The target is Kbp, a bacterial potassium-binding protein. Its binding site spans loops, strands and short stretches of helix, where nonpolar and aromatic side chains lie among charged ones.

Target sequence: MTNRIDQPRKLDLVGNPVQIGGIGTGFEATLQYRVGDGHDEVSGHFNVGGGSGEHGQFQVQADVARAAFKLDRLLVQVFEISPKDGSEINLVSVPVIYGPRIVRGYYGYREHTVVKGDTLSSISKAFYGDPSLYQRIVRANPDQIADPDKIIPGQVLRIPIGS

Starting binder, a helical miniprotein of 78 residues: DISEYKLDLEKEFEKTKKKYSKKYKFTEEQEGLFKKIGKKVGEIFADYSKEKGLSRSEFKSLLNKNLKKLLLIIVENN

All structures and shifts in binding described here are computed, not measured. Each variant is compared with the parent sequence, meaning the best design so far. Changed residues belong to the binder, and the partners they touch belong to the target.

## Variant 1: Leu72→Met/Ile73→Val

Q: In helix 3, Leu72 touches target Pro142 and Ile73 touches Tyr106. Is Leu72→Met/Ile73→Val a predicted downgrade?

A: No, essentially a lateral move, and the parent sequence stays. Met72 keeps Pro142, while Val73 meets Val103 as well as Tyr106. These nonpolar replacements probably do much the same job.

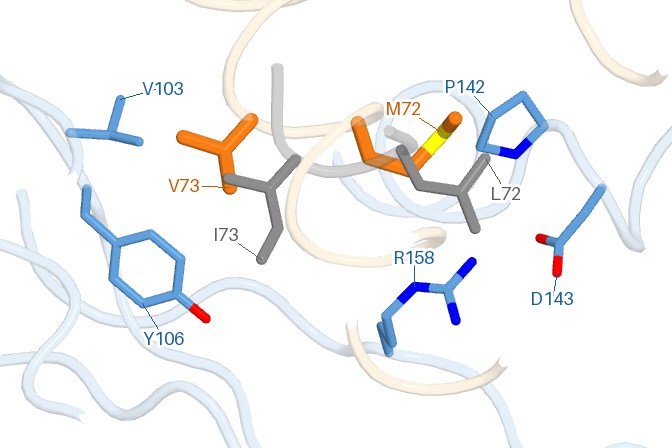
Leu72→Met/Ile73→Val near target Val103, Tyr106 and Pro142, with old side chains gray, new ones orange and target residues blue. Here and below, any dashes link polar atoms that lie close in one sampled model; some don't hold up in repeat predictions, and the text doesn't count them.

## Variant 2: Ile73→Phe

Q: Ile73 rests against target Tyr106. Does Ile73→Phe damage predicted binding?

A: It doesn't; modelled binding improves, and the change is kept. Phe73 spans Val103, Tyr106 and Tyr107, and binder Glu76 gains a hydrogen bond to Tyr109. The broad ring likely covers this nonpolar, aromatic loop better than isoleucine or valine.

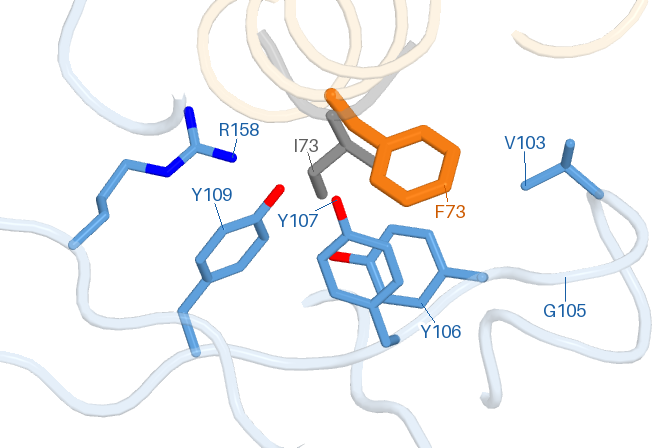
Ile73→Phe beside target Val103, Tyr106 and Tyr107.

## Variant 3: Tyr48→Ala/Asn77→Tyr

Q: Tyr48 in helix 2 contacts target Lys10, Leu11, Arg73 and Pro95, while Asn77 in helix 3 hydrogen-bonds to Tyr107. What does Tyr48→Ala/Asn77→Tyr do to predicted affinity?

A: It lowers it sharply, leaving no reliable model of the complex. Losing the broad surface of Tyr48 is a plausible cause, but added bulk at position 77 could also contribute.

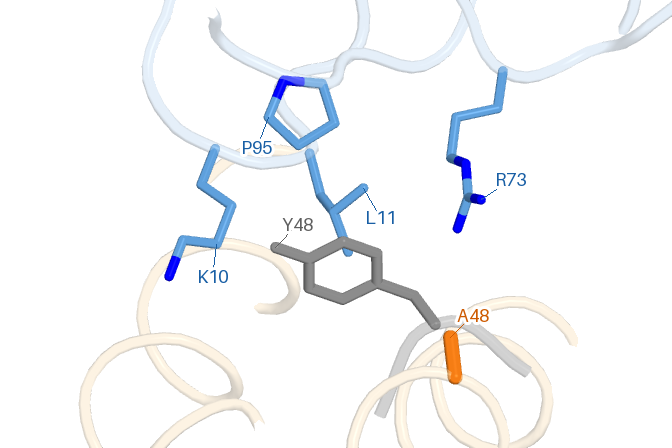
Tyr48→Ala overlaid on the parent pose, near target Lys10, Leu11, Arg73 and Pro95.

## Variant 4: Glu76→Tyr/Asn77→Ile

Q: Near the end of helix 3, Glu76 hydrogen-bonds to target Tyr107 and Tyr109, and Asn77 to Tyr107. Should Glu76→Tyr/Asn77→Ile count as a downgrade?

A: Yes, a large predicted downgrade, and the binder cannot be placed with confidence. Trading small polar groups for a ring and a hydrocarbon may dismantle the hydrogen bonding, though neither change is isolated.

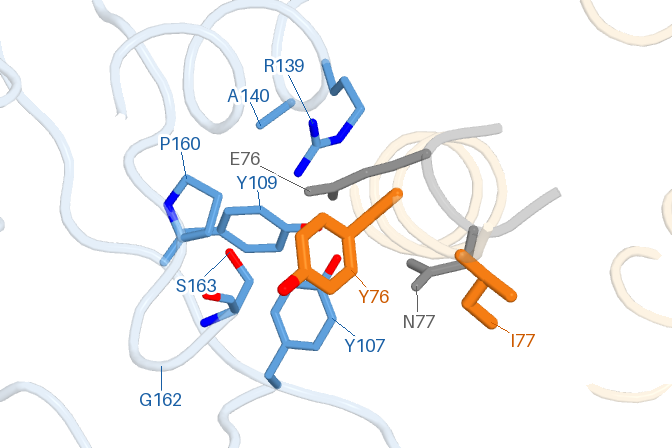
Glu76→Tyr/Asn77→Ile overlaid on the parent pose, near target Tyr107, Tyr109 and Arg139.

## Variant 5: Leu72→Gly/Asn77→Gln

Q: Leu72 lies against target Pro142, Asp143 and Arg158, and Asn77 bonds to Tyr107. Does Leu72→Gly/Asn77→Gln harm binding?

A: It doesn't; predicted binding is stable, and the parent sequence stays. Both new residues only graze the target. Contacts gained elsewhere may compensate, including binder Tyr20 against Pro142 and a salt bridge from binder Glu58 to Lys10.

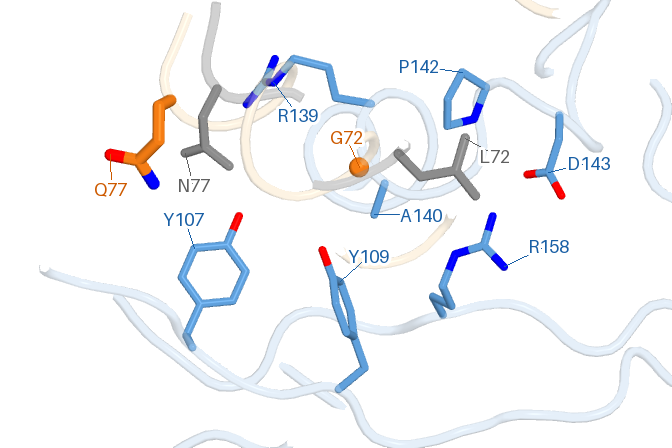
Leu72→Gly/Asn77→Gln near target Tyr107, Pro142, Asp143 and Arg158.

## Variant 6: Glu76→Asp

Q: Glu76 bonds to target Tyr107 and Tyr109 and touches Arg139 and Ala140. How does Glu76→Asp affect computed affinity?

A: It lowers it. Asp76 keeps the Tyr107 bond and forms a salt bridge with Arg139, but loses Tyr109 and Ala140. The charge is the same, so shorter reach is the likely cost in this parent sequence.

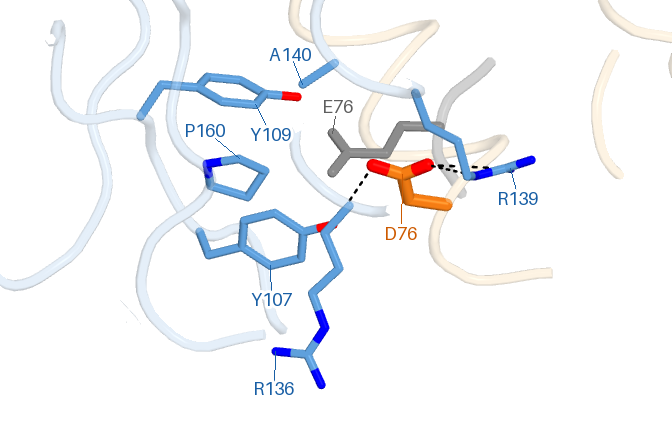
Glu76→Asp among target Tyr107, Tyr109, Arg139 and Ala140.

## Variant 7: Lys23→Arg/Glu51→Arg

Q: Lys23 in helix 1 brushes target Asp143, and Glu51 in helix 2 forms a salt bridge with Arg73. Is Lys23→Arg/Glu51→Arg a step down?

A: Yes, a predicted downgrade. Arg23 gains hydrogen bonds to the backbone of Pro142 and Ile145, but Arg51 puts a positive charge beside Arg73. Turning attraction into repulsion probably outweighs the gain, although the changes are not tested separately.

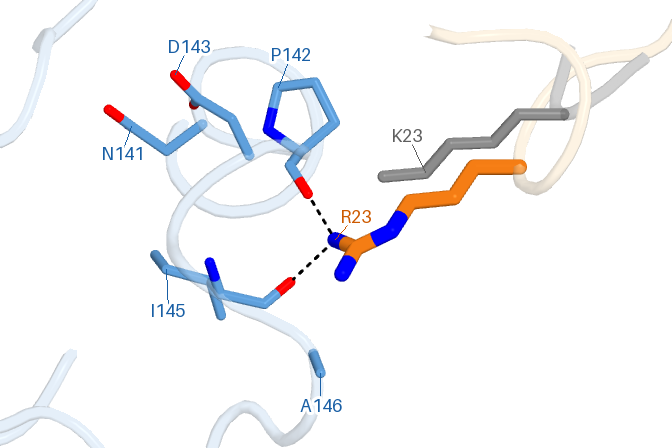
Lys23→Arg near target Pro142, Asp143 and Ile145, with the old binder overlaid on the new pose.

## Variant 8: Asn66→Thr/Lys69→Arg

Q: In helix 3, Asn66 skims the target loop from Lys10 to Leu13, and Lys69 pairs with Asp12 near Arg9. Does Asn66→Thr/Lys69→Arg damage binding?

A: It doesn't; predicted binding improves, and both changes carry forward. Thr66 hydrogen-bonds to the Leu11 backbone and touches Leu13, which binder Leu70 now also meets. Arg69 repeats the lysine's contacts, so a closer fit around position 66 seems the likelier source.

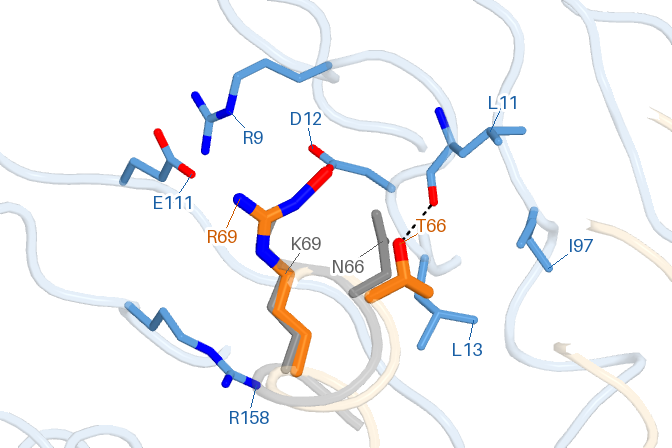
Asn66→Thr/Lys69→Arg beside target Arg9, Leu11, Asp12 and Leu13.

## Variant 9: Thr66→Asn/Leu72→Gly

Q: Thr66 bonds to the backbone of target Leu11, and Leu72 contacts Pro142, Asp143 and Arg158. What does Thr66→Asn/Leu72→Gly do to expected affinity?

A: It lowers it. Asn66 bonds to the Leu11 and Leu13 backbone, but Gly72 gives up the leucine's packing and binder Glu76 loses its Tyr109 bond. Glycine is tolerated in variant 5, so losing threonine may matter more.

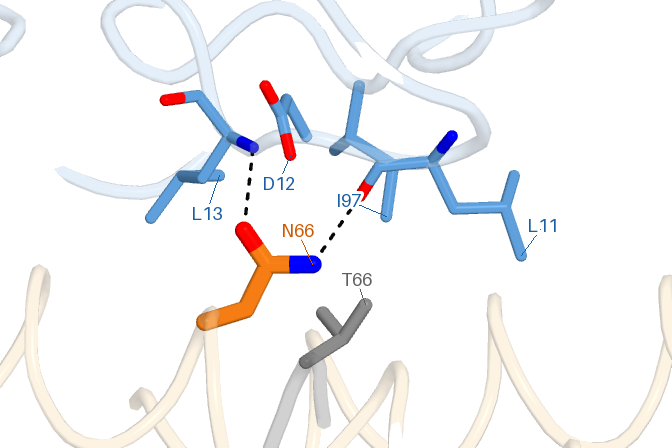
Thr66→Asn beside target Leu11, Asp12 and Leu13.

## Variant 10: Thr66→Leu/Glu76→Val

Q: Thr66 hydrogen-bonds to target Leu11, and Glu76 to Tyr107 and Tyr109. Should Thr66→Leu/Glu76→Val be considered a downgrade?

A: Yes, a severe one by prediction, with no dependable bound arrangement. Neither new side chain can form hydrogen bonds, so helix 3 plausibly loses its polar anchoring in both places.

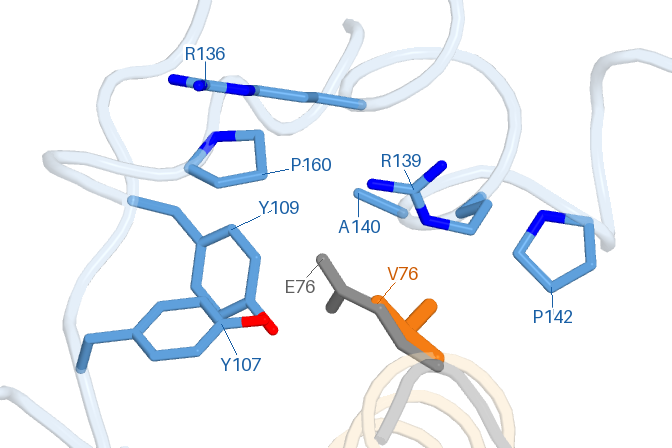
Glu76→Val overlaid on the parent pose, near target Tyr107, Tyr109 and Arg139.

## Variant 11: Thr66→Asn

Q: Thr66 bonds to target Leu11 and leans on Leu13. Does Thr66→Asn alone hurt binding?

A: It does; predicted binding suffers. Asn66 bonds to the Leu11 and Leu13 backbone, yet binder Leu70 loses contact with Leu13. Compact threonine may let the neighbouring side chains settle better, which added hydrogen bonding apparently cannot replace.

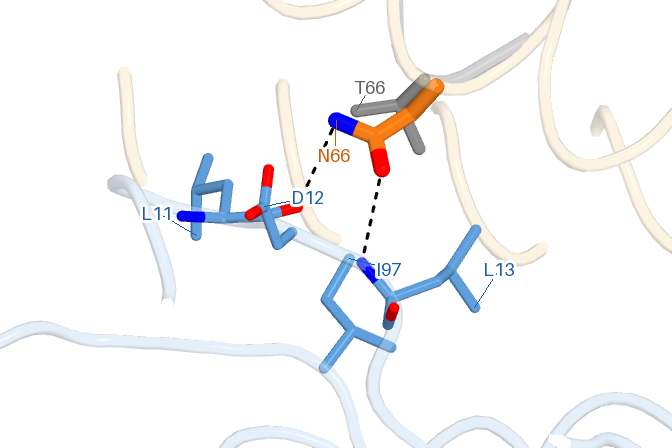
Thr66→Asn near target Leu11, Leu13 and Ile97.

## Variant 12: Arg69→Lys

Q: Arg69 forms a salt bridge with target Asp12, close to Arg9. What does Arg69→Lys do to modelled affinity?

A: It leaves it about unchanged, and Arg69 stays. Lys69 keeps the Asp12 bridge, so either positive side chain appears sufficient. Together with variant 11, this points to Thr66 as the source of the gain in variant 8.

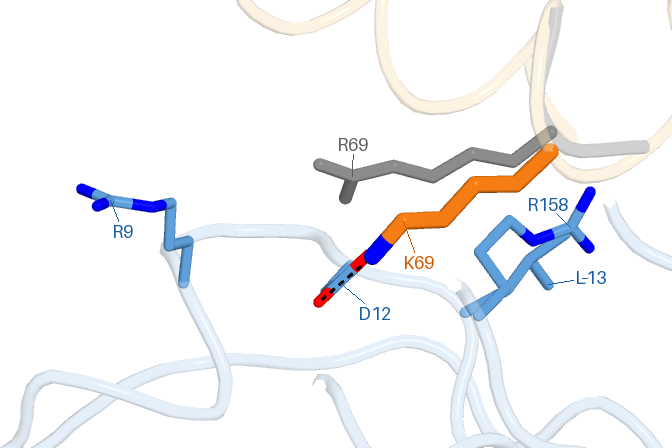
Arg69→Lys beside target Arg9 and Asp12.

## Variant 13: Tyr48→Phe/Glu76→Asp

Q: Tyr48 lies against target Lys10, Leu11, Arg73 and Pro95, and Glu76 bonds to Tyr107 and Tyr109. Is Tyr48→Phe/Glu76→Asp a downgrade?

A: No, it is predicted to be a lateral move, and the parent sequence stays. Phe48 keeps the same partners, suggesting that the ring matters more than the hydroxyl. Asp76 trades the tyrosine bonds for a salt bridge with Arg139. New bridges from binder Lys19 to Asp143 and binder Lys65 to Asp12 may offset the cost seen in variant 6.

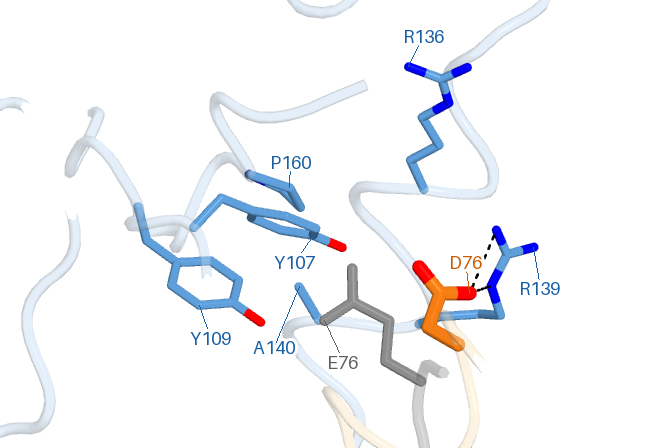
Glu76→Asp near target Tyr107, Tyr109 and Arg139.

## Variant 14: Thr66→Tyr

Q: Thr66 sits against target Leu13 and bonds to the Leu11 backbone. Does Thr66→Tyr damage binding?

A: It does; computed binding suffers badly. Tyr66 touches Leu13 but lacks the backbone bond, while binder Leu62 and Leu70 lose Lys10 and Leu13, respectively. The ring is probably too bulky to let helix 3 lie close to this loop.

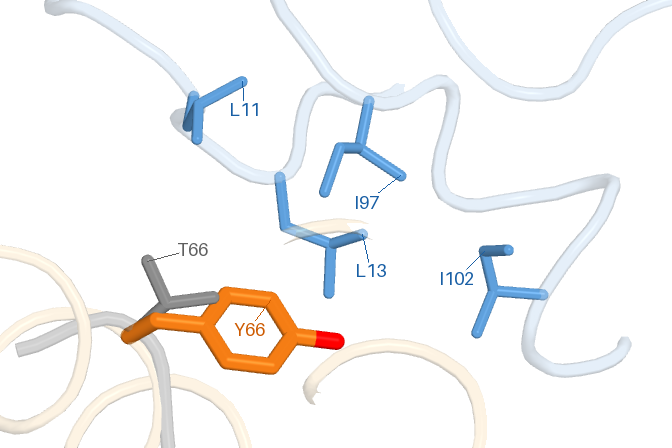
Thr66→Tyr among target Leu11, Leu13, Ile97 and Ile102.

## Variant 15: Phe45→Ile

Q: Phe45 in helix 2 contacts target Leu11 and Ile97. What does Phe45→Ile do to predicted affinity?

A: It raises it, and the change is kept. Ile45 holds the same partners, and binder Leu62 gains contact with Leu11. A smaller, branched side chain may fit this aliphatic patch more snugly.

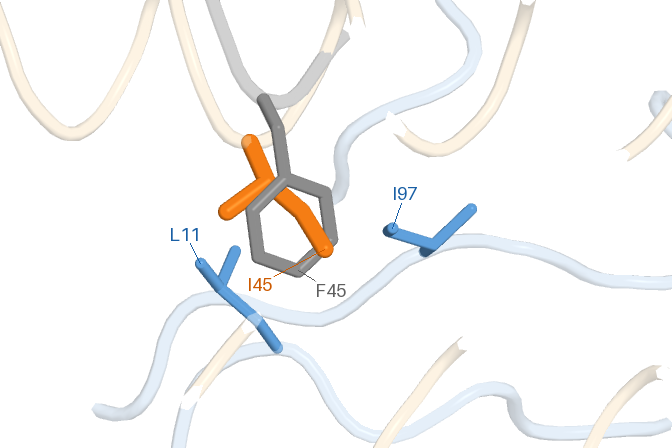
Phe45→Ile against target Leu11 and Ile97.

## Variant 16: Leu70→Met/Glu76→Ile

Q: In helix 3, Leu70 touches target Leu13, and Glu76 bonds to Tyr107 and Tyr109. Does Leu70→Met/Glu76→Ile amount to a downgrade?

A: Yes, a predicted downgrade. Met70 hardly reaches Leu13, and Ile76 touches Arg139 and Ala140 without bonding to the tyrosines. Either loss, or both, could be responsible.

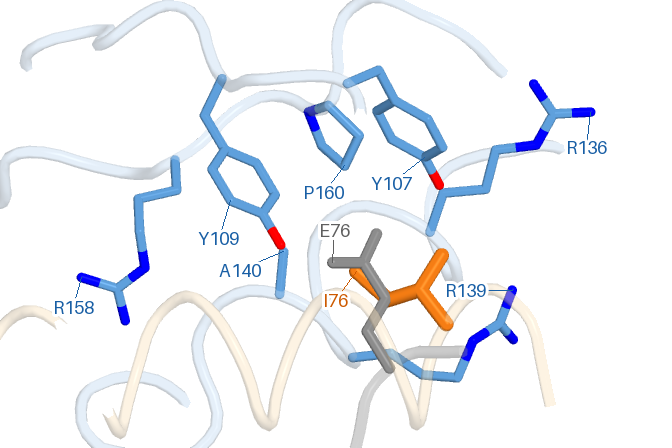
Glu76→Ile near target Tyr107, Tyr109, Arg139 and Ala140.

## Variant 17: Arg69→Lys

Q: Arg69 now bridges to target Asp12 and Glu111, close to Arg9 and Arg158. Does Arg69→Lys harm binding in this parent sequence?

A: It doesn't; modelled binding is stable, and Arg69 stays. Lys69 retains Asp12 but loses both the attraction to Glu111 and the close approach to positive Arg158, effects that may cancel.

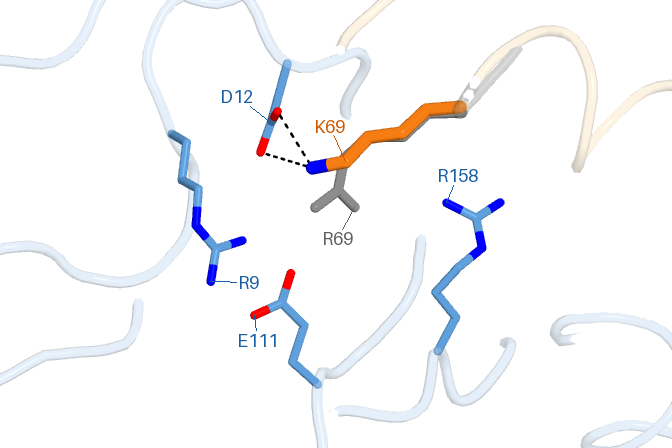
Arg69→Lys among target Arg9, Asp12, Glu111 and Arg158.

## Variant 18: Lys40→Leu

Q: Lys40 in helix 2 forms a salt bridge with target Asp72 and lies against Ile102. How does Lys40→Leu affect expected affinity?

A: It lowers it greatly, and no trustworthy pose emerges. Lysine offers both a hydrocarbon stem and a charged tip. Leucine supplies only hydrocarbon, so losing the pairing with Asp72 is the likely cause.

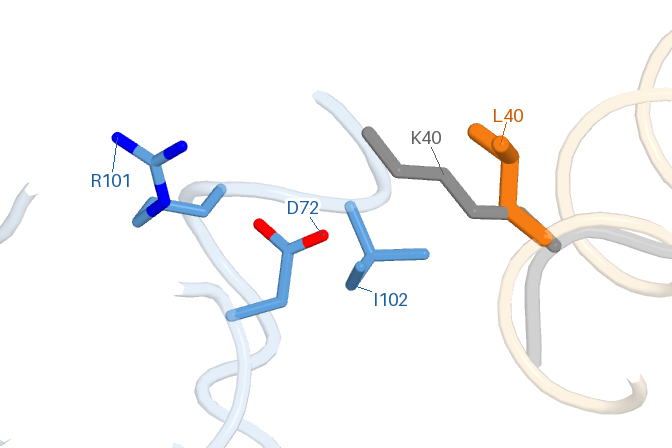
Lys40→Leu overlaid on the parent pose, near target Asp72, Arg101 and Ile102.

## What the predictions favor

The best design carries Phe45→Ile/Asn66→Thr/Lys69→Arg/Ile73→Phe. It is predicted to bind far better than the start, with a confidently modelled interface.

Final sequence: DISEYKLDLEKEFEKTKKKYSKKYKFTEEQEGLFKKIGKKVGEIIADYSKEKGLSRSEFKSLLNKTLKRLLLFIVENN

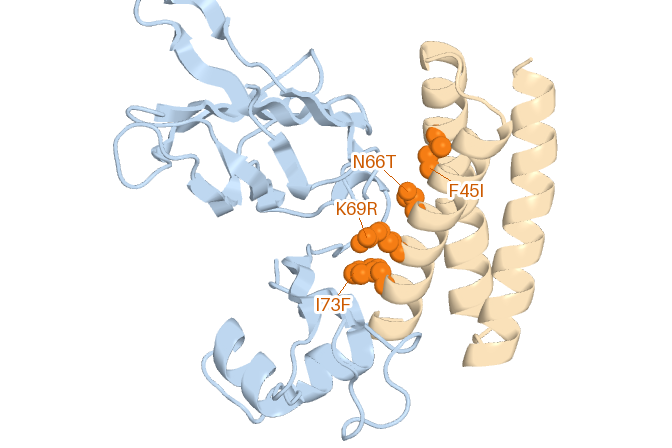
The final complex, with the target pale blue, the binder pale orange and side chains that differ from the start as orange spheres.

Binder helices 2 and 3 carry most of the interface. On helix 2, the predictions favor isoleucine over phenylalanine at position 45, against target Leu11 and Ile97, and appear to favor an aromatic ring at 48. Charges should complement the target, with Lys40 facing Asp72 and probably Glu51 facing Arg73.

On helix 3, they favor compact threonine at 66 for the backbone of target Leu11, with Leu70 alongside to cover target Leu13. Position 69 accepts lysine or arginine opposite target Asp12, and position 73 does best with phenylalanine against target Val103, Tyr106 and Tyr107. Glutamate is the safest choice at 76, where it reaches target Tyr107 and Tyr109, while aspartate is tolerated only in one combination. Position 72 seems more forgiving, and 77 is best left as asparagine or a similar amide.

The predictions argue against a bulky residue at 66 and against replacing Lys40 with leucine. On the less certain evidence of paired changes, they also discourage removing the ring at 48, placing a positive charge at 51, and putting nonpolar or aromatic side chains at 76 and 77.